Q: What surface does this antibody Fv cover on its target, methylated-DNA--protein-cysteine methyltransferase from Thermoprotei?

Target: MVKPVGKKRKDRSERDVRKEILYTLLMLIPPGLVTTYGSLARLMGLNPRVVGRLLAENKNVIIIPCHRVVRSDGSLGGYSSGGEKVKKRLLEIEGVRFDGERVDRECIIDLAAMLI

Starting design: VH: EVQLVESGGGLVQPGGSLRLSCAASGFYFSFYSMNWVRQAPGKGLEWVGEIKVKPNSYTTHYAESVKGRFTISRDDSKNSLYLQMNSLKTEDTAVYYCARDPPSAYFIYGGPSGFNPWGQGTTVTVSS VL: DIVMTQTPLSLSVTPGQPASISCKSSQSLLYSNGRNGLNWVLQKPGQSPQRLIYEASNRSSGVPDRFSGSGSGTDFTLKISRVEAEDVGVYYCMQSLEPPTFGQGTKLEIK

A model of the two together, with the target as the first chain:
């Protein structure tokens, strides 16, 4: 059997599986709370930048709450559907508290603890 | 908005029993360890005890002054915290507060940030 | 248990002047991650306690910036840069290592 030239089976299948896992994890974040890129990265055994890229590929922002992921210092990071201003507003509507432009650290959950 | 409301205080004779309740709203109650703190008339604040969350097996801890007499419980389905007080003594006379401990097993910021918020308090008077 | 000692126990301040409250613990409150388990609580007259400062130096939401906390390990200070009439009440330091313990309280009054 001849494998396609220049195509890595691991790269596509693994990326699709990672997205499914990540998006499922996002559904566990309650409205009014957030988690971090680092927490998700630790759970998944990934680099936080990879988590960020997989989140940016989310095509269903109404159902899959990628806006509930922030940096560990509470700063918002990117949001593909209108940038940080839109992300902040969505979080505020959900009841997330802010200290200036940063999410209040008391709203930041460790998603791993919810899975025990 | 986050609220804690205590109830069940009243007048009771020494040796009696009383059960306090704390109704929580505006937050995910099951995510937070909860505490009871009391304040005798004209005195300072005294921690009474705590109850942890489900990942910590709802473990309880008590101040020595109440150990064996008081029991803390919670019902996460009712967003409620309880304090069962038995064998009451006159020195148990106080305003009793429930207080939320933000650092729990569910939070990355699970550090030593103290109690926030506090309830409004309920008064227990132990007197013959 | 960790003993918390506040000084002074009473403070009478002219409006607009600074105030300072010291809290000393019988053991270090410093965690291995560099955070301190020292918090400040204010109880205004006729009210329940409210958290003012957490982890030695972080203001709770809604606390004016005239309040500041400092210190590490065993020695901590709460400062009010300009006392206002609404600041009257009893200030407690509290350690949040187990079991939690409170200082005796410092009553702040306006002259």
């Amino acid at each position: 059997m001849v494998k396609p030239v220049g195509k890595k089976r691991k790269d596509r299948s693994e990326r699709d599986v990672r997205k499914e896992i990540l998006y499922t994890l996002l559904m566990l974040i309650p409205p009014g709370l957030v988690t971090t890129y680092g927490s998700l990265a630790r759970l998944m055994g990934l680099n936080p930048r990879v988590v960020g890229r997989l989140l940016a590929e989310n095509k269903n922002v109404i159902i899959i709450p990628c806006h509930r992921v922030v940096r560990s210092d509470g700063s918002l990071g990117g949001y593909s559907s209108g940038g940080e201003k839109v992300k902040k507003r969505l979080l505020e509507i959900e009841g997330v508290r802010f200290d200036g432009e940063r999410v209040d650290r008391e709203c930041i959950i460790d998603l791993a603890a919810m899975l025990i | 908005e986050v609220q804690l409301v205590e109830s069940g205080g009243g007048l009771v004779q020494p040796g009696g029993s009383l059960r306090l309740s704390c109704a929580a709203s505006g937050f995910y109650f099951s995510f937070y360890s909860m505490n009871w703190v009391r304040q005798a008339p004209g005195k300072g604040l005294e921690w009474v005890g705590e109850i942890k969350v489900k990942p910590n097996s709802y473990t309880t801890h008590y101040a020595e002054s109440v150990k064996g007499r008081f029991t803390i419980s919670r019902d996460d389905s009712k967003n409620s915290l309880y304090l069962q007080m038995n064998s009451l003594k006159t020195e148990d006379t106080a305003v009793y507060y429930c207080a939320r401990d933000p650092p729990s097993a569910y939070f990355i910021y699970g550090g030593p940030s103290g109690f926030n918020p506090w309830g409004q308090g309920t008064t227990v008077t132990v007197s013959s | 248990d960790i003993v918390m000692t506040q000084t002074p126990l009473s403070l009478s301040v002219t409006p607009g002047q600074p105030a300072s409250i010291s809290c000393k613990s019988s053991q270090s409150l410093l965690y291995s991650n560099g955070r301190n388990g020292l918090n400040w609580v204010l109880q205004k007259p006729g009210q329940s306690p409210q958290r003012l400062i957490y982890e030695a130096s972080n203001r709770s939401s809604g606390v004016p910036d005239r309040f500041s906390g400092s210190g590490s390990g065993t020695d901590f200070t709460l400062k009010i840069s300009r006392v206002e009439a609404e600041d009257v009440g009893v200030y407690y330091c509290m350690q949040s290592l187990e079991p939690p313990t409170f200082g005796q309280g410092t009553k702040l009054e306006i002259k």

A: It covers a hydrophobic patch formed by Pro30, Leu33, Ile109 and Met114, and a charged stretch around Arg105 and Glu106. Target residues carry no prefix, while H: and L: mark the binder's heavy and light chains, each numbered sequentially. All structures and outcomes here are computed, so experiments might show something different.

Q: Does H:Y28T with L:Y54K compromise binding relative to the start?

A: No, it's a predicted improvement, and becomes the running best. In the framework, L:Tyr54 only grazes Arg105, whereas L:Lys54 forms salt bridges with Asp104 and Glu106. In CDR-H1, the smaller H:Thr28 keeps Pro30 but gives up Leu33 and a hydrogen bond to the Pro31 backbone. Charge pairing plausibly helps, though neither change is tested alone.

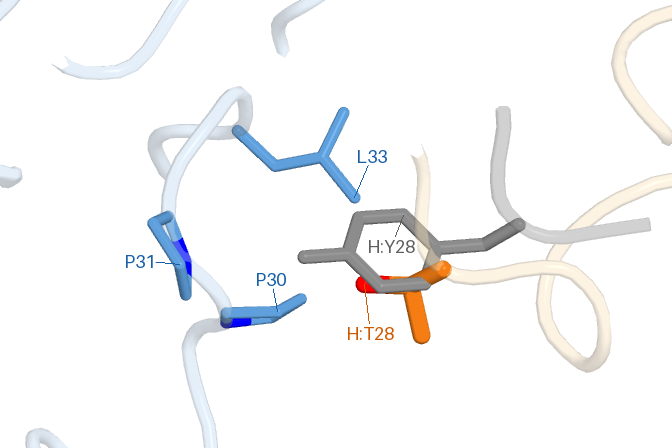
H:Y28T beside Pro30, Pro31 and Leu33, with the old side chain gray, the new one orange and target residues blue. Throughout, dashed lines are the polar contacts of just the one model drawn; the text follows the consensus of the predictions, so the two can differ.

Q: Is L:E55D harmful or helpful?

A: Helpful, by the prediction, so it is kept. This CDR-L2 position pairs with Arg105 either way, but H:Tyr109 and H:Gly111 now add backbone hydrogen bonds to that arginine. In this pose, the shorter acid may hold it closer to CDR-H3.

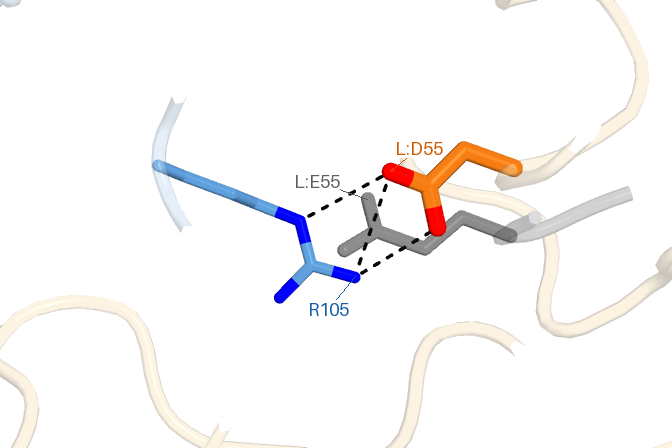
L:E55D beside the target's Arg105.

Q: Do H:P103R, L:N33K and L:D55E together strengthen or weaken the complex?

A: They strengthen it in the model, and all carry forward. Position H:103 in CDR-H3 loses faint contact with Arg105 and Glu106, L:55 loses its salt bridge, and none of the new residues touches the target steadily. Elsewhere, H:Tyr109 gains packing and a hydrogen bond at Thr36, H:Tyr106 reaches Ile109, and H:Ile108 releases the target's Thr36 and Ile108. The benefit seems indirect, through a resettled CDR-H3.

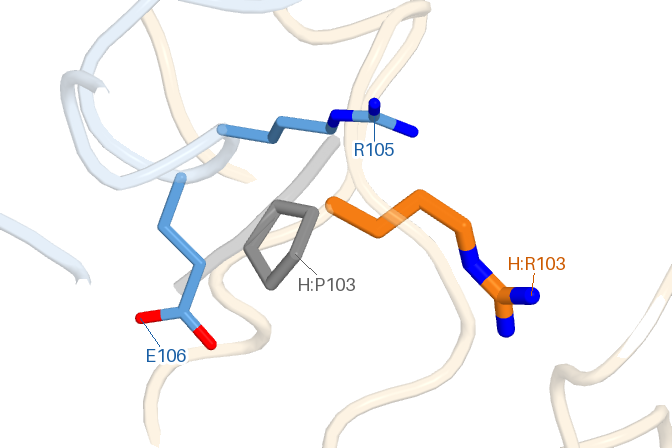
H:P103R with the target's Arg105 and Glu106.

Q: Does the reversal H:R103P compromise binding relative to the running best?

A: Yes, predicted binding suffers, so arginine stays. Neither residue holds the target, but with proline H:Ile108 regains its backbone hydrogen bond to the target's Ile108, while H:Tyr109 loses its bond to Thr36 and H:Tyr106 leaves Ile109. Proline's rigid backbone may favor the earlier loop arrangement.

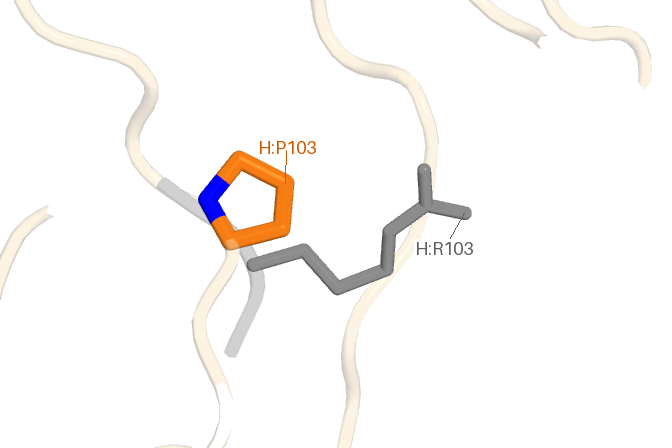
H:R103P, with no target residue close enough to draw.

Q: Is combining H:P55K, H:N56D and H:Y109H harmful or helpful?

A: Harmful, the model suggests, and the set is dropped. In CDR-H2, lysine loses the proline's contact with Ala113, while H:56 stays out of contact. H:Tyr109 lies against Thr36, Ser72, Ile108 and Asp110, but the smaller histidine merely brushes Arg105. Either loss could contribute.

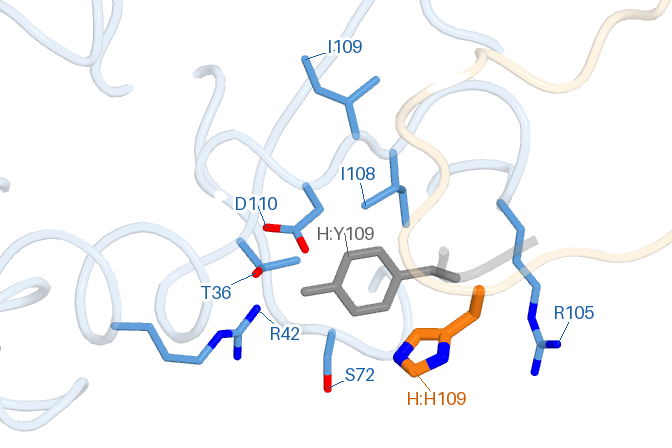
H:Y109H among target residues including Thr36, Ser72, Arg105 and Asp110.

Q: Does L:E55D strengthen or weaken the current complex?

A: It does neither appreciably, as modelled, so glutamate remains. Neither acid has a steady partner here, which suggests that the earlier benefit depends on the surrounding residues.

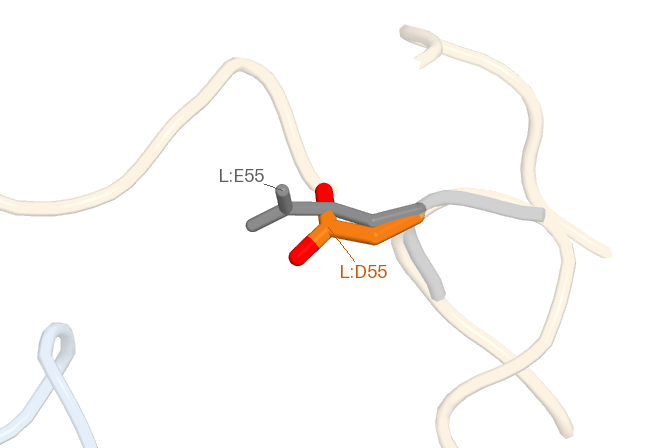
L:E55D, with no target residue in drawing range.

Q: Does H:P55K alone compromise binding?

A: Yes, it is expected to, and proline stays. The Ala113 contact disappears again, H:Phe31 leaves Ile109, and H:Phe107 leaves Leu33 and Ile108. A compact, nonpolar ring probably suits the alanine better than a long, charged chain does.

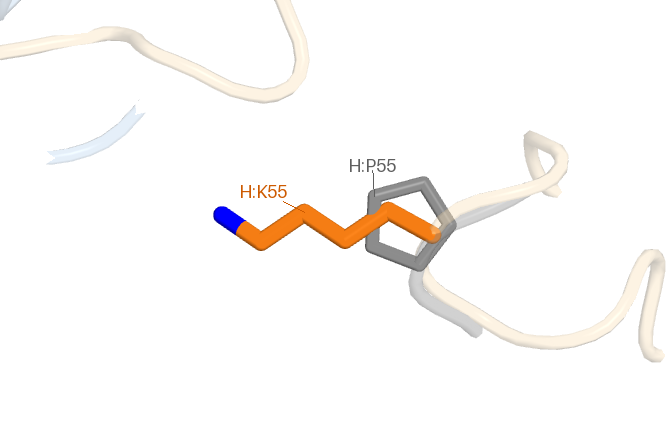
H:P55K, with the old binder laid onto the new pose and no target residue close enough to draw.

Q: Is L:P99L harmful or helpful?

A: Neither, apparently: predicted binding is about the same, and the running best stands. This CDR-L3 position makes no lasting target contact with either side chain.

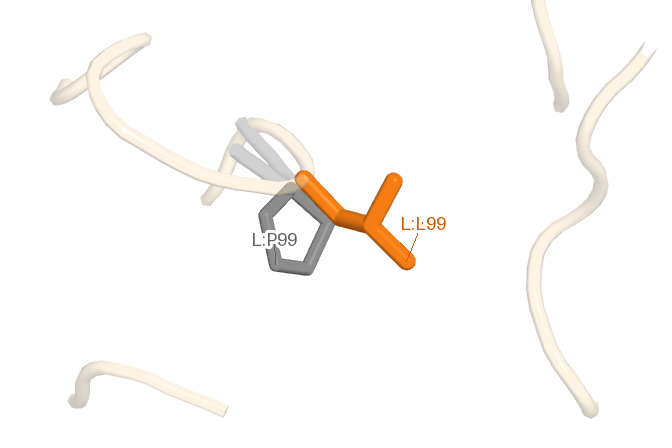
L:P99L, with no target residue near enough to show.

Q: Do H:I108N, H:Y109S and H:G110W strengthen or weaken the complex?

A: They weaken the modelled complex and are discarded. Asparagine gives up the isoleucine's packing against Asp110, and serine keeps none of the tyrosine's contacts. Tryptophan, like glycine, only skims Arg105, so its bulk seems not to replace what its neighbors lose.

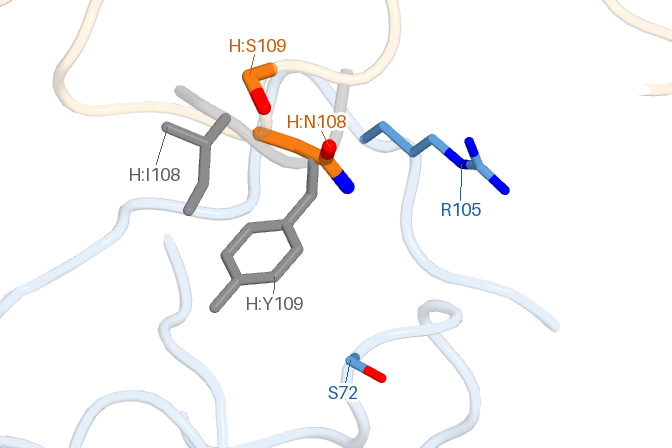
H:Y109S and H:I108N near Ser72 and Arg105, with the old binder laid onto the new pose.

Q: Does H:R103P with L:E55D compromise binding?

A: Yes, by a large predicted margin, so neither is kept. L:Asp55 recovers the Arg105 salt bridge and H:Ile108 its backbone bond, but H:Tyr109 leaves Thr36 and H:Tyr106 leaves Ile109. As with proline alone, the recovered contacts appear not to compensate.

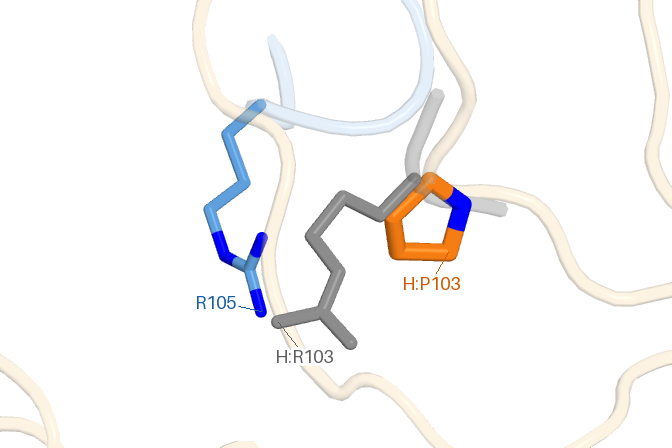
H:R103P beside the target's Arg105.

Q: Is H:F107L with H:Y109W harmful or helpful?

A: Very harmful, according to the prediction, and both are dropped. H:Phe107 rests on Leu33, Ile108 and Ile109, whereas leucine sits against the charged Glu106. Tryptophan still reaches Ser72 and Ile108 and adds Arg105, but loses the Thr36 hydrogen bond. L:Arg51 also comes near Arg97, a possible repulsion.

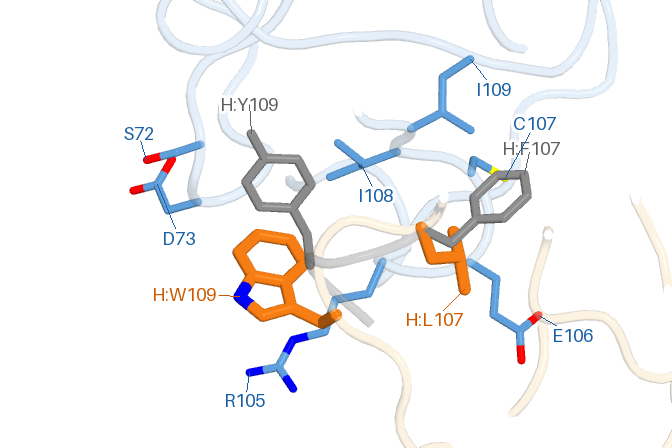
H:Y109W and H:F107L among target residues including Ser72, Glu106, Ile108 and Ile109.

Q: Do H:I108L, H:Y109R and H:S113K strengthen or weaken the complex?

A: They weaken it in the prediction, leaving the running best unchanged. Leucine trades Asp110 for Ser72 and Ile108, gaining a backbone bond. However, arginine loses the tyrosine's contacts and only grazes Arg105, while lysine removes the hydrogen bond from H:Ser113, also in CDR-H3, to Glu106. Opposite charge alone doesn't secure a salt bridge.

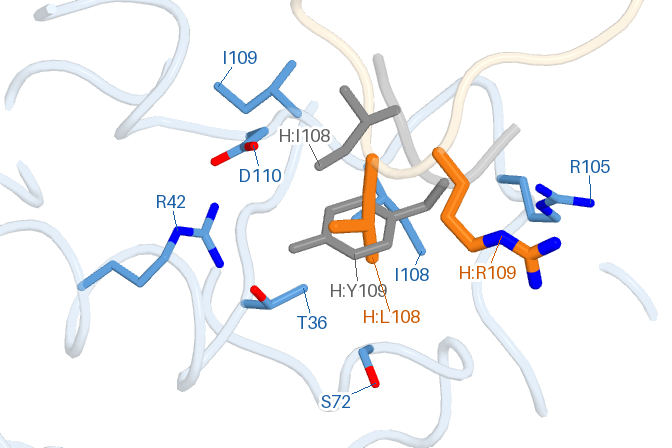
H:Y109R and H:I108L among target residues including Thr36, Ser72, Arg105 and Ile108.

Q: Do H:F31Y, H:G110L and L:R35K compromise binding?

A: Yes, severely in the model, so none is kept. In CDR-H1, H:Tyr31 retains Pro30, Leu33 and Met114 but loses Ile109, as does H:Tyr106. The added hydroxyl may suit this hydrophobic patch poorly. H:Leu110 finds no steady partner, and L:Lys35 in CDR-L1 still puts positive charge near Arg105. These modest shifts don't fully explain the drop.

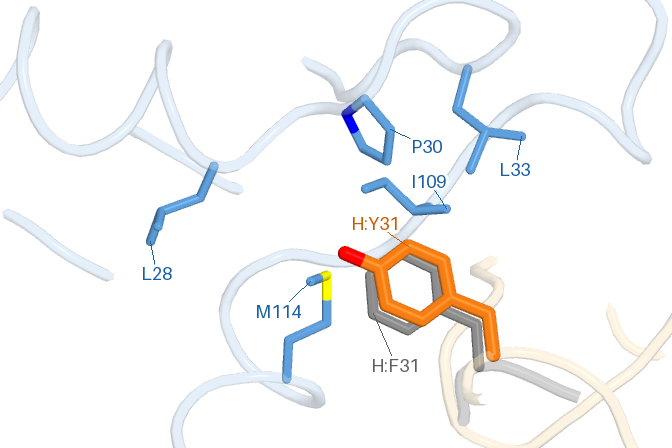
H:F31Y with the target's Leu28, Pro30, Leu33, Ile109 and Met114.

Q: Is a round of H:T28G, H:F107S and H:I108V harmful or helpful?

A: Harmful, as computed, and it is set aside. Glycine, like threonine, hardly meets Pro30, and valine preserves the Asp110 contact. Small, polar serine loses the phenylalanine's packing, and H:Tyr109 leaves Thr36. H:Tyr32 and H:Ser104 move onto Leu33, perhaps softening the loss.

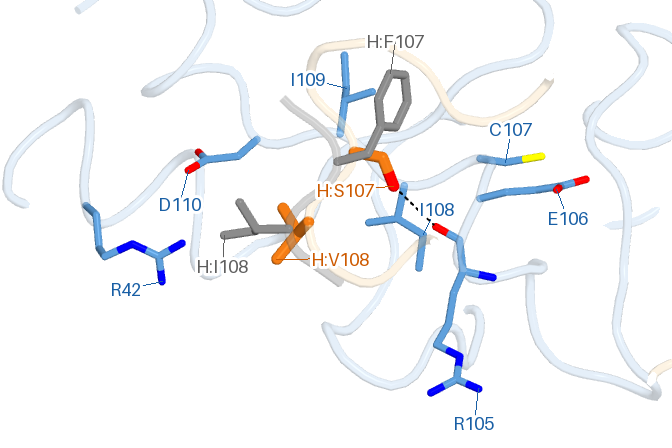
H:F107S and H:I108V among target residues including Glu106, Ile108, Ile109 and Asp110.

Q: Do H:Y32L, H:G110D and L:K54Y strengthen or weaken the complex?

A: They are predicted to weaken it greatly, and are rejected. No reliable pose emerges, so the new contacts are unknown. In the running best, H:Tyr32 and H:Gly110 touch the target only lightly, while L:Lys54 pairs with Asp104 and Glu106. Losing that charge is a plausible but unproven cause.

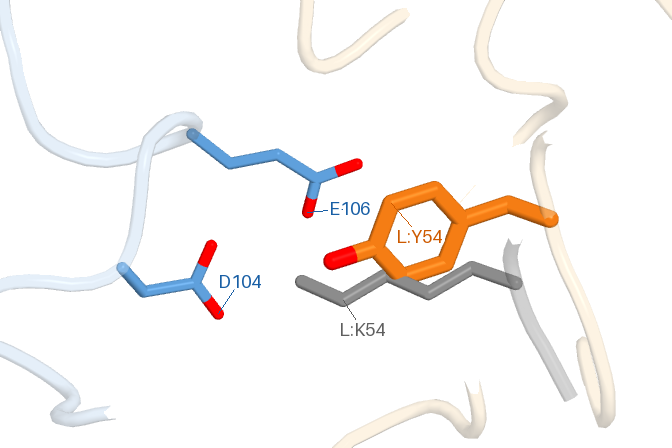
L:K54Y with the target's Asp104 and Glu106.

Q: Do H:F107Y, H:Y109F and L:K54E compromise binding?

A: Yes, predicted binding is far worse, and the running best holds. The pose is again too uncertain to read. Glutamate could repel Asp104 and Glu106, H:Phe109 has no hydroxyl to offer Thr36, and H:Tyr107 brings one to a hydrophobic site, but these effects can't be separated.

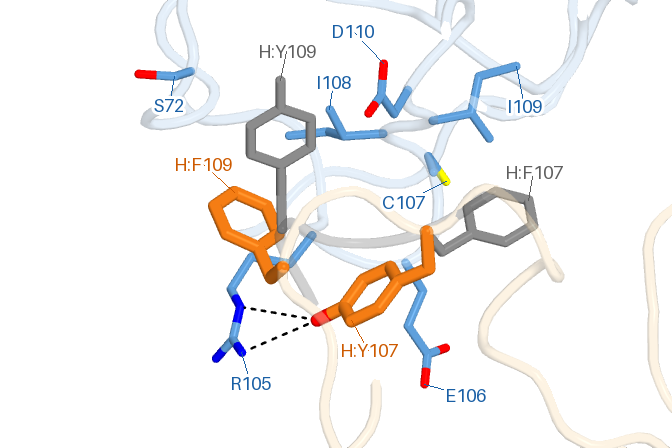
H:Y109F and H:F107Y among target residues including Ser72, Ile108, Ile109 and Asp110.

Q: Which design comes out best overall?

A: The one from the third round: VH: EVQLVESGGGLVQPGGSLRLSCAASGFTFSFYSMNWVRQAPGKGLEWVGEIKVKPNSYTTHYAESVKGRFTISRDDSKNSLYLQMNSLKTEDTAVYYCARDPRSAYFIYGGPSGFNPWGQGTTVTVSS VL: DIVMTQTPLSLSVTPGQPASISCKSSQSLLYSKGRNGLNWVLQKPGQSPQRLIKEASNRSSGVPDRFSGSGSGTDFTLKISRVEAEDVGVYYCMQSLEPPTFGQGTKLEIK

It differs from the start by H:Y28T, H:P103R, L:N33K and L:Y54K. It is predicted to bind far better, with moderate confidence in the interface.

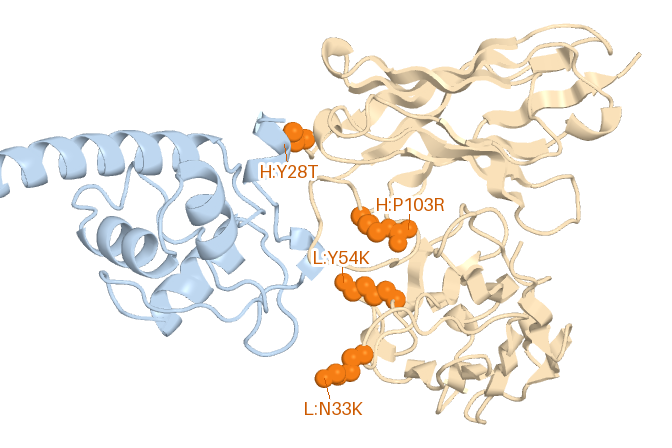
The whole final complex, with the target pale blue, the binder pale orange and side chains that differ from the start as orange spheres.

Q: What does this target want from a binder?

A: The predictions favor aromatic rings over the hydrophobic patch: H:Phe31 and H:Phe107 against Leu33 and Ile109, and H:Tyr106 against Ile109, Ala113 and Met114, with compact H:Pro55 beside Ala113. They favor tyrosine at H:109, hydrogen bonded to Thr36, and arginine over proline at H:103, apparently for loop shape. At the acidic edge, the preferred design offers positive L:Lys54 to Asp104 and Glu106, with L:Arg51 and small, polar H:Ser113 also holding Glu106.

They argue against proline at H:103 and lysine at H:55, each tested alone. Designs replacing H:Phe31, H:Phe107, H:Tyr109 or L:Lys54 also fare worse, even with similar rings at the aromatic positions, though that evidence comes only from combined changes.